Engineer: The target is a plasmid stability protein from Aurantimonadaceae.

Target sequence: MAYLLDTNVVSEIRKGLGSDATVLAYMRGIDHDETRISVITIMEIARGIELIERRGDIQQAAVLSEWFQQRVLGNYDNGQILQVTTPIAVIAGKFQAANGVKDYDSLIAATAKHYGLILLTRNVKDFVEFDIELECPWQPINP

Starting minibinder sequence: NPPTLDELLAMVEEYNKRFIAQLLEILRELAEASKSDSERSRKARKRLFFELQDLHFGHKEQMAKFNKQYEDIERRERRGQ

This is the structural model for those sequences.
Amino acid sequence: MAYLLDTNVVSEIRKGLGSDATVLAYMRGIDHDETRISVITIMEIARGIELIERRGDIQQAAVLSEWFQQRVLGNYDNGQILQVTTPIAVIAGKFQAANGVKDYDSLIAATAKHYGLILLTRNVKDFVEFDIELECPWQPINP
Amino acid sequence: NPPTLDELLAMVEEYNKRFIAQLLEILRELAEASKSDSERSRKARKRLFFELQDLHFGHKEQMAKFNKQYEDIERRERRGQ
């Protein structure tokens, strides 16, 4: 019943009118209180905004910074931003060893595993080797 | 291919027409959801408020992209003179 949103889902919703209609319909069926985001997703968003600013897109970066503060940090402030805790780090280490990887996706997967969350992502292929529940809002099983 | 000035202005006009239509739809749904204090109505109002935020920030970001495209067109034309 609870969902962990990957960075690509959060970014898609941000597009507003530009958002994929299937994704928007999928997300309308989910109560906001049932959604979570990883602190790793927070890091990825912050990195993306910083990169946009460094390439000279200052106005875009400013808009995205305001969005990040108000829409993400402001609305996911009651324990809905999940930290990488010691138990999650242990799970992530096991995932990394089992799959021969050393990446941030294993931390996101470990967060979903620890809390029993369904990970929503466009990149299902990046997560299929982790023992977690996955759904793709772009291609839902029961549209 | 980057757009011409005429193409860019048409893109801006089309985007803003869609923006206004969606804004009015959200406001209409919000007015309907405001007729009741039921849990369903309260959840709908919360969802609609987040949708309004997404529409707002999406619009601001798209206008920033359009402004950048306009600046690039002007810069290219100044170099061509």
């Amino acid at each position: 019943m609870a969902y962990l949103l990957d960075t690509n889902v959060v970014s898609e919703i941000r597009k507003g009118l530009g958002s994929d209609a299937t994704v928007l319909a999928y997300m309308r069926g989910i109560d906001h209180d049932e959604t979570r985001i990883s602190v790793i997703t927070i890091m990825e968003i912050a990195r993306g905004i910083e990169l946009i600013e460094r390439r000279g897109d200052i106005q875009q970066a400013a808009v995205l910074s305001e969005w990040f503060q108000q829409r993400v940090l402001g609305n996911y402030d009651n324990g809905q931003i999940l930290q990488v805790t010691t138990p999650i780090a242990v799970i992530a280490g096991k995932f990394q060893a089992a799959n021969g990887v050393k990446d941030y996706d294993s931390l996101i997967a470990a967060t979903a595993k620890h809390y029993g969350l369904i990970l929503l992502t466009r990149n299902v292929k990046d997560f299929v080797e982790f023992d977690i529940e996955l759904e793709c809002p772009w291609q839902p099983i029961n549209p | 291919n980057p757009p011409t000035l005429d193409e860019l202005l048409a893109m801006v006009e089309e985007y803003n027409k869609r923006f206004i239509a969606q804004l009015l739809e959200i406001l209409r749904e919000l007015a309907e959801a405001s007729k009741s204090d039921s849990e369903r109505s309260r959840k709908a109002r919360k969802r609609l408020f987040f949708e309004l935020q997404d529409l707002h920030f999406g619009h601001k970001e798209q206008m920033a992209k359009f402004n950048k495209q306009y600046e690039d067109i002007e810069r290219r034309e100044r170099r061509g003179q």

Analyst: All structures and outcomes here are computed predictions, unverified by measurement.

Engineer: Lys65, in the binder's second helix, only grazes the target's Gln60. How would K65F change the binder's engagement with the target?

Analyst: It leaves predicted engagement about unchanged, so the starting design remains our reference. Phe65 finds no lasting partner, which may be why the ring adds nothing. Elsewhere, binder Lys68 gains a salt bridge to target Asp57, while binder Glu61 loses contact with target Leu64.

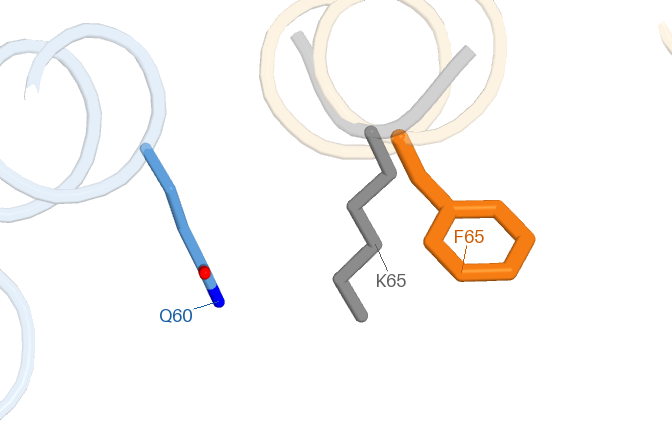
K65F beside target Gln60, with the old side chain in gray, the new one in orange and the target in blue. The close-ups each come from a single predicted structure, whose polar contacts are dashed; the text counts only contacts that most of the models share.

Engineer: In the binder's first helix, Arg18 rests on target Leu17 and hydrogen-bonds to its backbone. In the second, Glu51 pairs with target Arg28, Asp54 touches target Ile13 and pairs with Arg71, and Phe57 lies against target Glu66, Trp67 and Gln70. Is binding better after R18N+E51F+D54P+F57N, or not?

Analyst: It's predicted to be far worse, and the binder cannot be placed reliably on the target. The variant removes charged partners and an aromatic contact, and proline tends to break helices. Any of these could contribute.

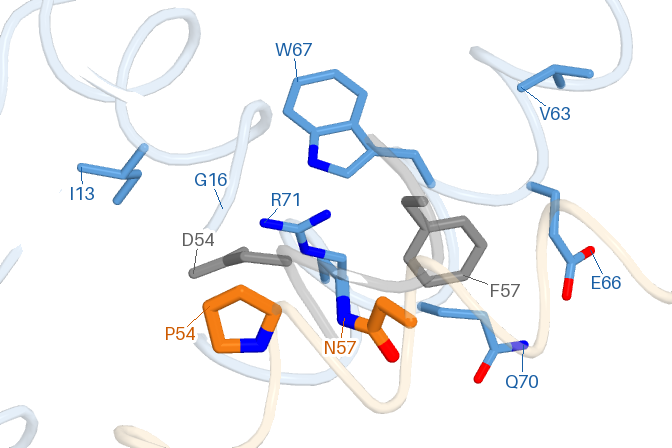
D54P and F57N, with target residues including Ile13, Trp67 and Arg71.

Engineer: Binder Phe19, in the first helix, just brushes target Leu17. Assess whether F19L damages binding.

Analyst: It doesn't; predicted binding is stable, and the reference stays. Leu19 settles against target Leu17, and binder Leu55 meets target Gly16, while binder Glu61 leaves target Leu64. These small changes in packing may offset one another.

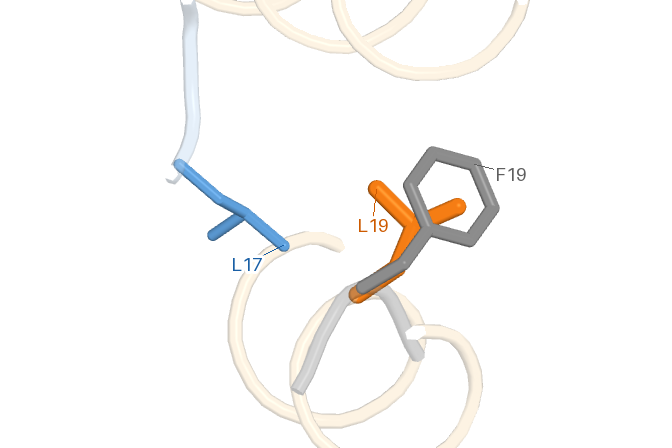
F19L next to target Leu17.

Engineer: Binder Phe50, in the second helix, sits against target His32, Arg71 and Asn75. Does the F50Y variant bind more tightly or more loosely than the reference?

Analyst: More loosely, by prediction. Tyr50 touches the same residues, so the contacts don't explain the loss. Possibly the added hydroxyl is costly to shield from water without a hydrogen-bond partner.

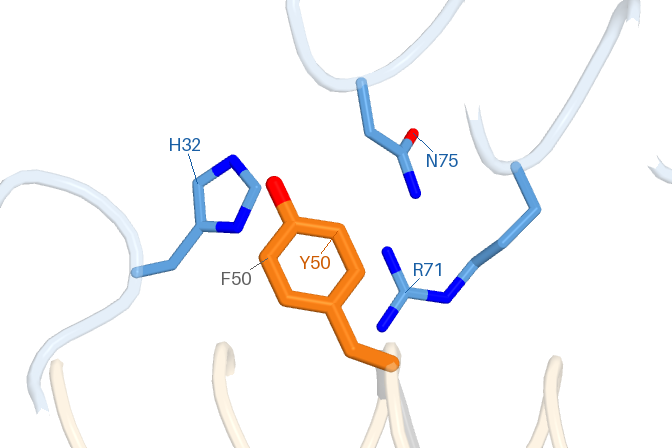
F50Y among target His32, Arg71 and Asn75.

Engineer: Lys60, also in the binder's second helix, touches target Val63 and forms a salt bridge with target Glu66. Is K60A expected to increase affinity?

Analyst: Yes, an increase is expected, and this variant becomes the reference. Ala60 gives up the salt bridge but still touches target Val63. Exposed salt bridges are often worth little, and a small, helix-favoring residue may serve this hydrophobic spot without the cost of immobilizing a long lysine.

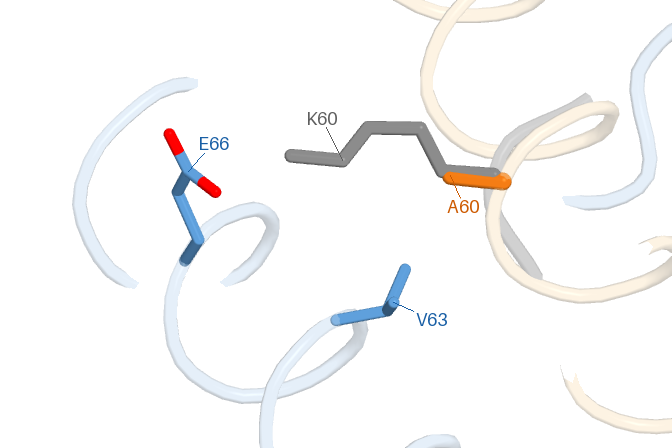
K60A with target Val63 and Glu66.

Engineer: In the binder's first helix, Phe19 grazes target Leu17 and Glu29 pairs with target Arg28. In the second, Arg47 lies against that same arginine despite their like charges. Binder Glu61 pairs with target Arg14, hydrogen-bonds to target Gln60, and touches both it and Leu64. How would F19Y+E29D+R47Y+E61D change engagement?

Analyst: It greatly weakens predicted engagement. Tyr19 still only grazes its neighbor, and Tyr47 gains a hydrogen bond to target Arg28, but Asp29 loses its salt bridge. Asp61 keeps its polar links and loses its packing. Shortening the acids may cost needed reach, though no mutation can be blamed individually.

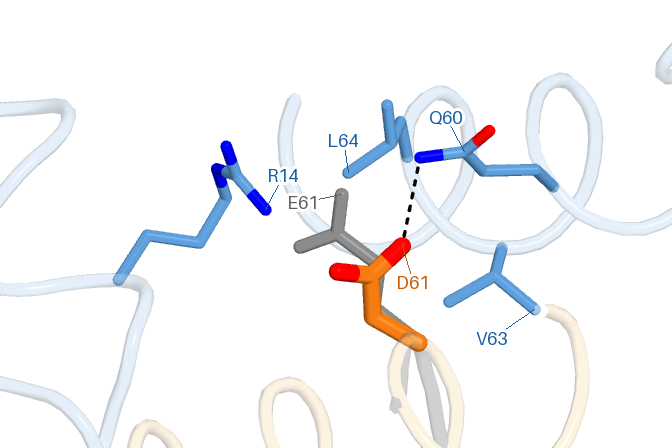
E61D with target Arg14, Gln60, Val63 and Leu64.

Engineer: Binder Gln22, in the first helix, rests on target Leu17. Assess whether Q22M damages binding.

Analyst: It doesn't; modelled binding holds steady, and the reference keeps Gln22. Methionine rests on the same leucine, suggesting that glutamine already supplies what this contact needs.

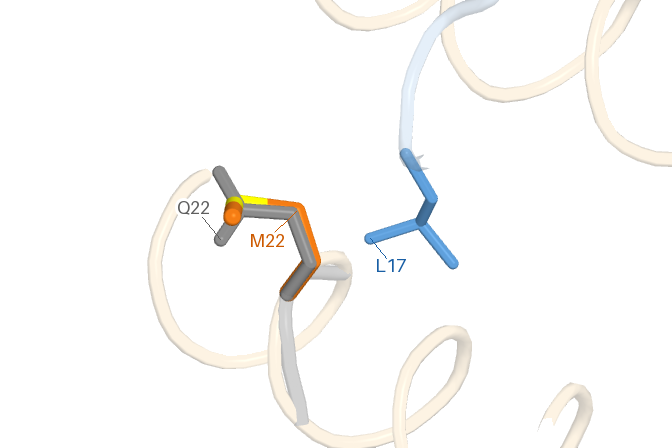
Q22M beside target Leu17.

Engineer: Binder Phe57 lies against Glu66, Trp67 and Gln70 on a target helix. Is binding better after F57A, or not?

Analyst: No, it's predicted to be much worse. Of those partners, Ala57 keeps only Trp67. Binder Asp54 gains packing against target Arg14 and Arg71 and a hydrogen bond to Trp67, while binder Asn67 loses its hydrogen bond to target Gln59. The new contacts apparently cannot replace the ring's broad surface.

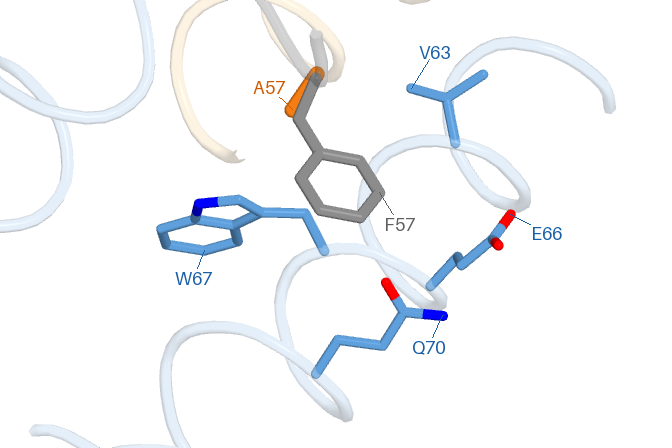
F57A facing target Val63, Glu66, Trp67 and Gln70.

Engineer: F57L replaces the same ring, beside target Trp67, with a larger hydrophobic side chain than alanine. Does this variant bind more tightly or more loosely than the reference?

Analyst: Far more loosely in the prediction, with no trustworthy bound arrangement to inspect. Hydrophobicity alone seems insufficient here, perhaps because a branched side chain cannot reproduce a flat aromatic face.

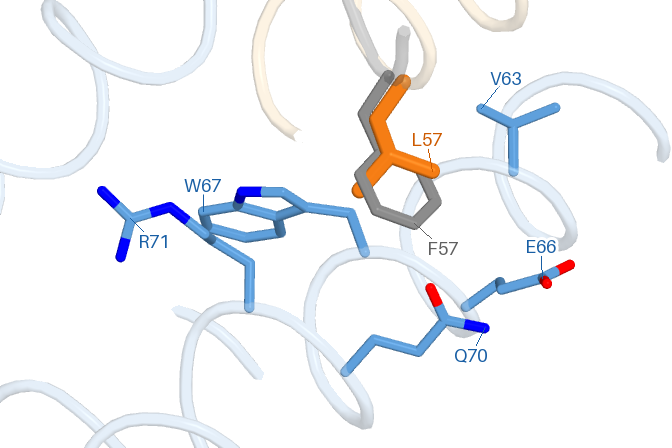
F57L with target Val63, Glu66, Trp67, Gln70 and Arg71.

Engineer: Binder Asp54, about a helical turn from Phe57, touches target Ile13 and forms a salt bridge with target Arg71. Is D54H expected to increase affinity?

Analyst: No; a large decrease is expected. His54 still touches Ile13, but the salt bridge is gone. Binder Phe50 loses target Arg71, while binder Phe57 trades target Gln70 for that arginine. The negative charge probably both attracts the arginine and positions it for neighboring side chains, which a mostly neutral histidine would do poorly.

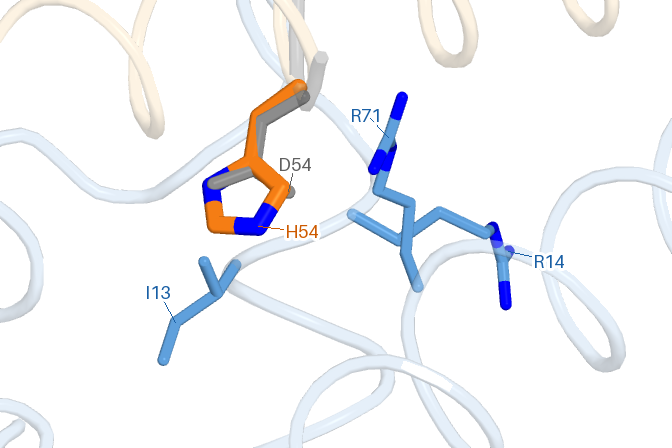
D54H with target Ile13, Arg14 and Arg71.

Engineer: Back at binder Phe57, against target Glu66, Trp67 and Gln70, how would F57V change engagement?

Analyst: It weakens predicted engagement. Val57 touches target Trp67 and Arg14 but loses Glu66 and Gln70, again suggesting that the ring fits this surface best. The contacts don't establish why valine suffers less than alanine or leucine.

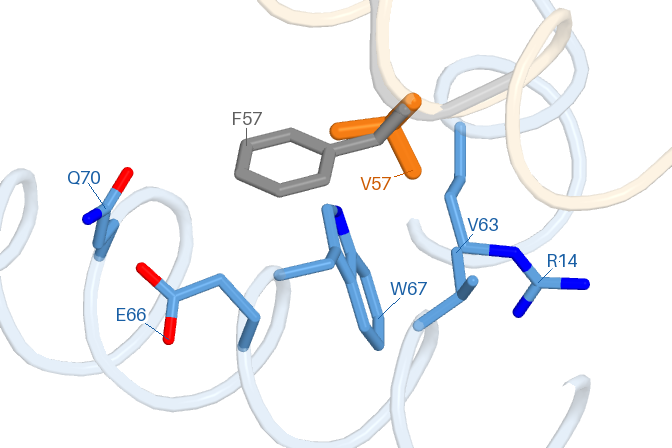
F57V with target residues including Arg14, Glu66, Trp67 and Gln70.

Engineer: In the binder's first helix, Met11 has no regular target partner and Arg18 rests on target Leu17. In the second, Phe50 meets target His32, Arg71 and Asn75, and Ala64 meets target Gln59 and Gln60. Is binding better after M11N+R18Q+F50L+A64V, or not?

Analyst: Better, yes, as predicted, so this becomes the reference. Asn11 stays out of contact, Gln18 only brushes target Leu17, and Leu50 and Val64 keep their predecessors' partners. Binder Asp54 and Phe57 now pack against target Arg71. Binder Lys46 exchanges its salt bridge to target Asp33 for a hydrogen bond to Asn75, and binder Glu61 loses target Leu64. Leucine may allow a closer fit around the arginine, and valine may fill more space, but neither effect is isolated.

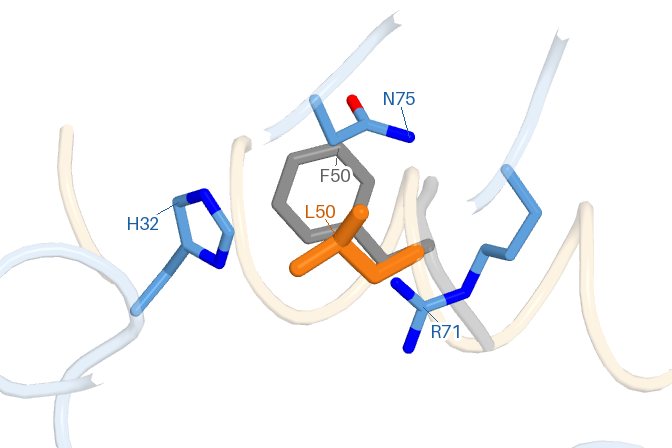
F50L among target His32, Arg71 and Asn75.

Engineer: Binder Arg75, late in the second helix, makes no sustained contact with the target. Assess whether R75A damages binding.

Analyst: It doesn't; computed binding is about the same, and the reference stands. Ala75 has no partner either, so this position probably contributes little to the interface.

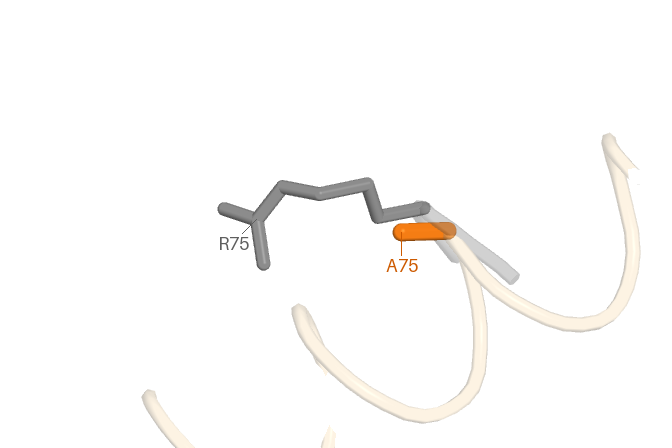
R75A, with no target residue near enough to be drawn.

Engineer: Binder Phe19 grazes target Leu17. On the binder's second helix, Lys46 touches target His32, Gln53 touches target Arg71, and both hydrogen-bond to target Asn75. Binder Leu50 touches all those residues around the second helix: His32, Arg71 and Asn75. Does F19L+K46N+L50F+Q53L bind more tightly or more loosely than the reference?

Analyst: It's modelled to bind more loosely. Leu19 packs against target Leu17, Phe50 keeps the same neighbors, and Leu53 still meets target Arg71. However, Asn46 only skims target His32 and Asp33, the hydrogen bonds to Asn75 disappear, and binder Asp54 loses its packing against Arg71. Since F19L alone was neutral in the starting design, the second-helix mutations are the likelier cause.

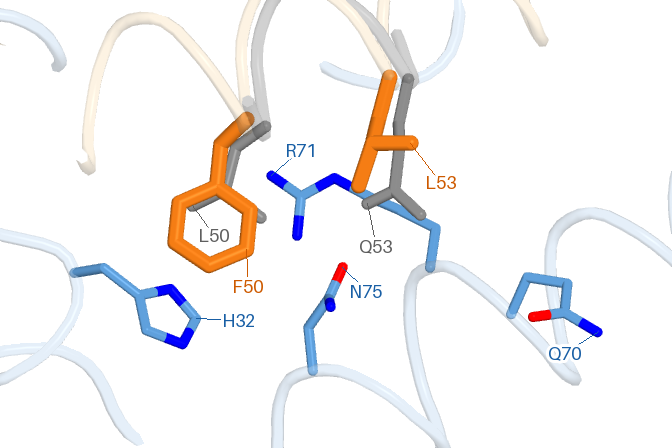
L50F and Q53L with target His32, Gln70, Arg71 and Asn75.

Engineer: Along the binder's second helix, Glu51 pairs with target Arg28, and Phe57 covers target Glu66, Trp67, Gln70 and Arg71. Binder Ala60 touches target Val63, and binder Val64 touches target Gln59 and Gln60. Is E51K+F57Y+A60I+V64L expected to increase affinity?

Analyst: No; a decrease is expected. Lys51 puts a positive charge beside target Arg28, and Tyr57 loses target Gln70. Ile60 stays on target Val63, Leu64 trades target Gln60 for Val63, and binder Lys43 loses packing against target Asp31. Turning attraction into repulsion is a plausible cause, though the bulkier side chains may also matter.

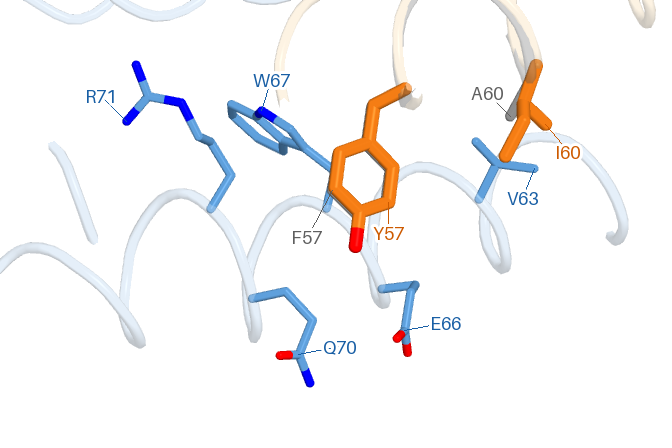
F57Y and A60I with target Val63, Glu66, Trp67, Gln70 and Arg71.

Engineer: In the binder's first helix, Asn11, Lys17 and Leu24 have no lasting target contacts, while Gln22 rests on target Leu17. How would N11M+K17R+Q22R+L24I change engagement?

Analyst: It leaves predicted engagement much as it is, and the reference stays. Of the new residues, only Arg22 contacts the target, still at Leu17 but now near the like-charged Arg28. Binder Glu29 loses its salt bridge to that arginine, which suggests that this pairing is dispensable here.

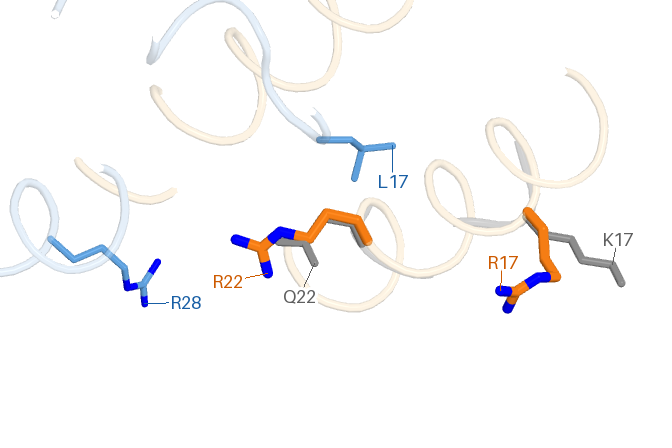
Q22R and K17R with target Leu17 and Arg28.

Engineer: Binder Gln18 brushes target Leu17, and binder Leu50 meets target His32, Arg71 and Asn75. Binder Glu51 pairs with target Arg28, while binder Asp54 touches target Ile13 and pairs with Arg71. Is binding better after Q18S+L50I+E51Y+D54W, or not?

Analyst: It's predicted to be far worse, with no dependable placement from which to read contacts. Large aromatics replace acids that paired with target arginines, so lost attraction and crowding are both plausible. That agrees with D54H, without singling out position 54.

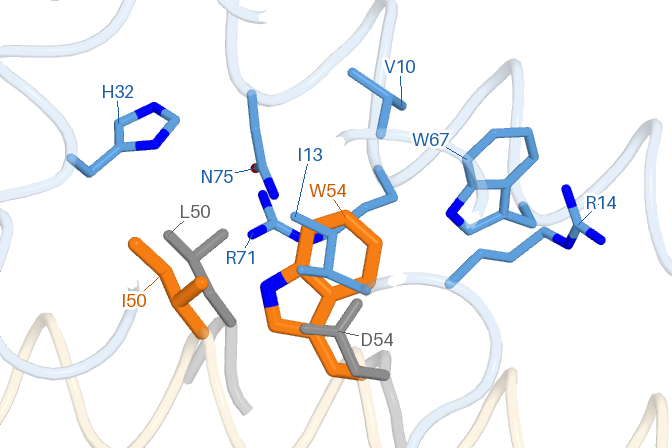
D54W and L50I with target residues including Ile13, His32, Trp67 and Arg71.

Engineer: Which design comes out best overall?

Analyst: The predictions favor the reference carrying M11N+R18Q+F50L+K60A+A64V. It is expected to bind better than the starting design, and its interface is modelled with confidence.

Final sequence: NPPTLDELLANVEEYNKQFIAQLLEILRELAEASKSDSERSRKARKRLFLELQDLHFGHAEQMVKFNKQYEDIERRERRGQ

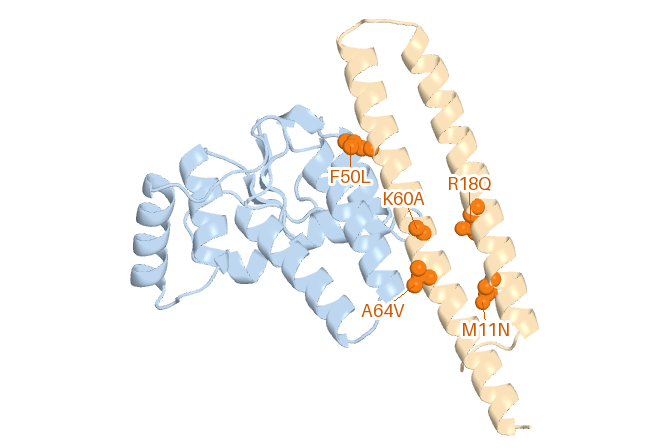
The whole final complex, with the target in pale blue, the binder in pale orange and side chains that differ from the start as orange spheres.

Engineer: What does this target want from a binder?

Analyst: The predictions favor an interface carried by the binder's second helix. The clearest preferences are phenylalanine at 57, against target Trp67 and its neighbors, and aspartate at 54, paired with target Arg71. At binder position 60, alanine against target Val63 is preferred to lysine, despite the lost salt bridge.

Combined mutations give less certain support to the binder's medium-sized hydrophobic Leu50 and Val64, and to Lys46 and Gln53 as hydrogen-bond partners for target Asn75. The same caution applies to binder Glu51 and Glu61, which face target Arg28 and Arg14. The binder's first helix appears more tolerant where it covers target Leu17, and the mutations at binder positions 65 and 75 make little difference.

The predictions argue against replacing the binder's Phe57 with an aliphatic residue, giving up the charge at 54, or putting tyrosine at 50. More tentatively, they disfavor a positive charge at 51, a shorter acid at 61 and proline within the binding helix.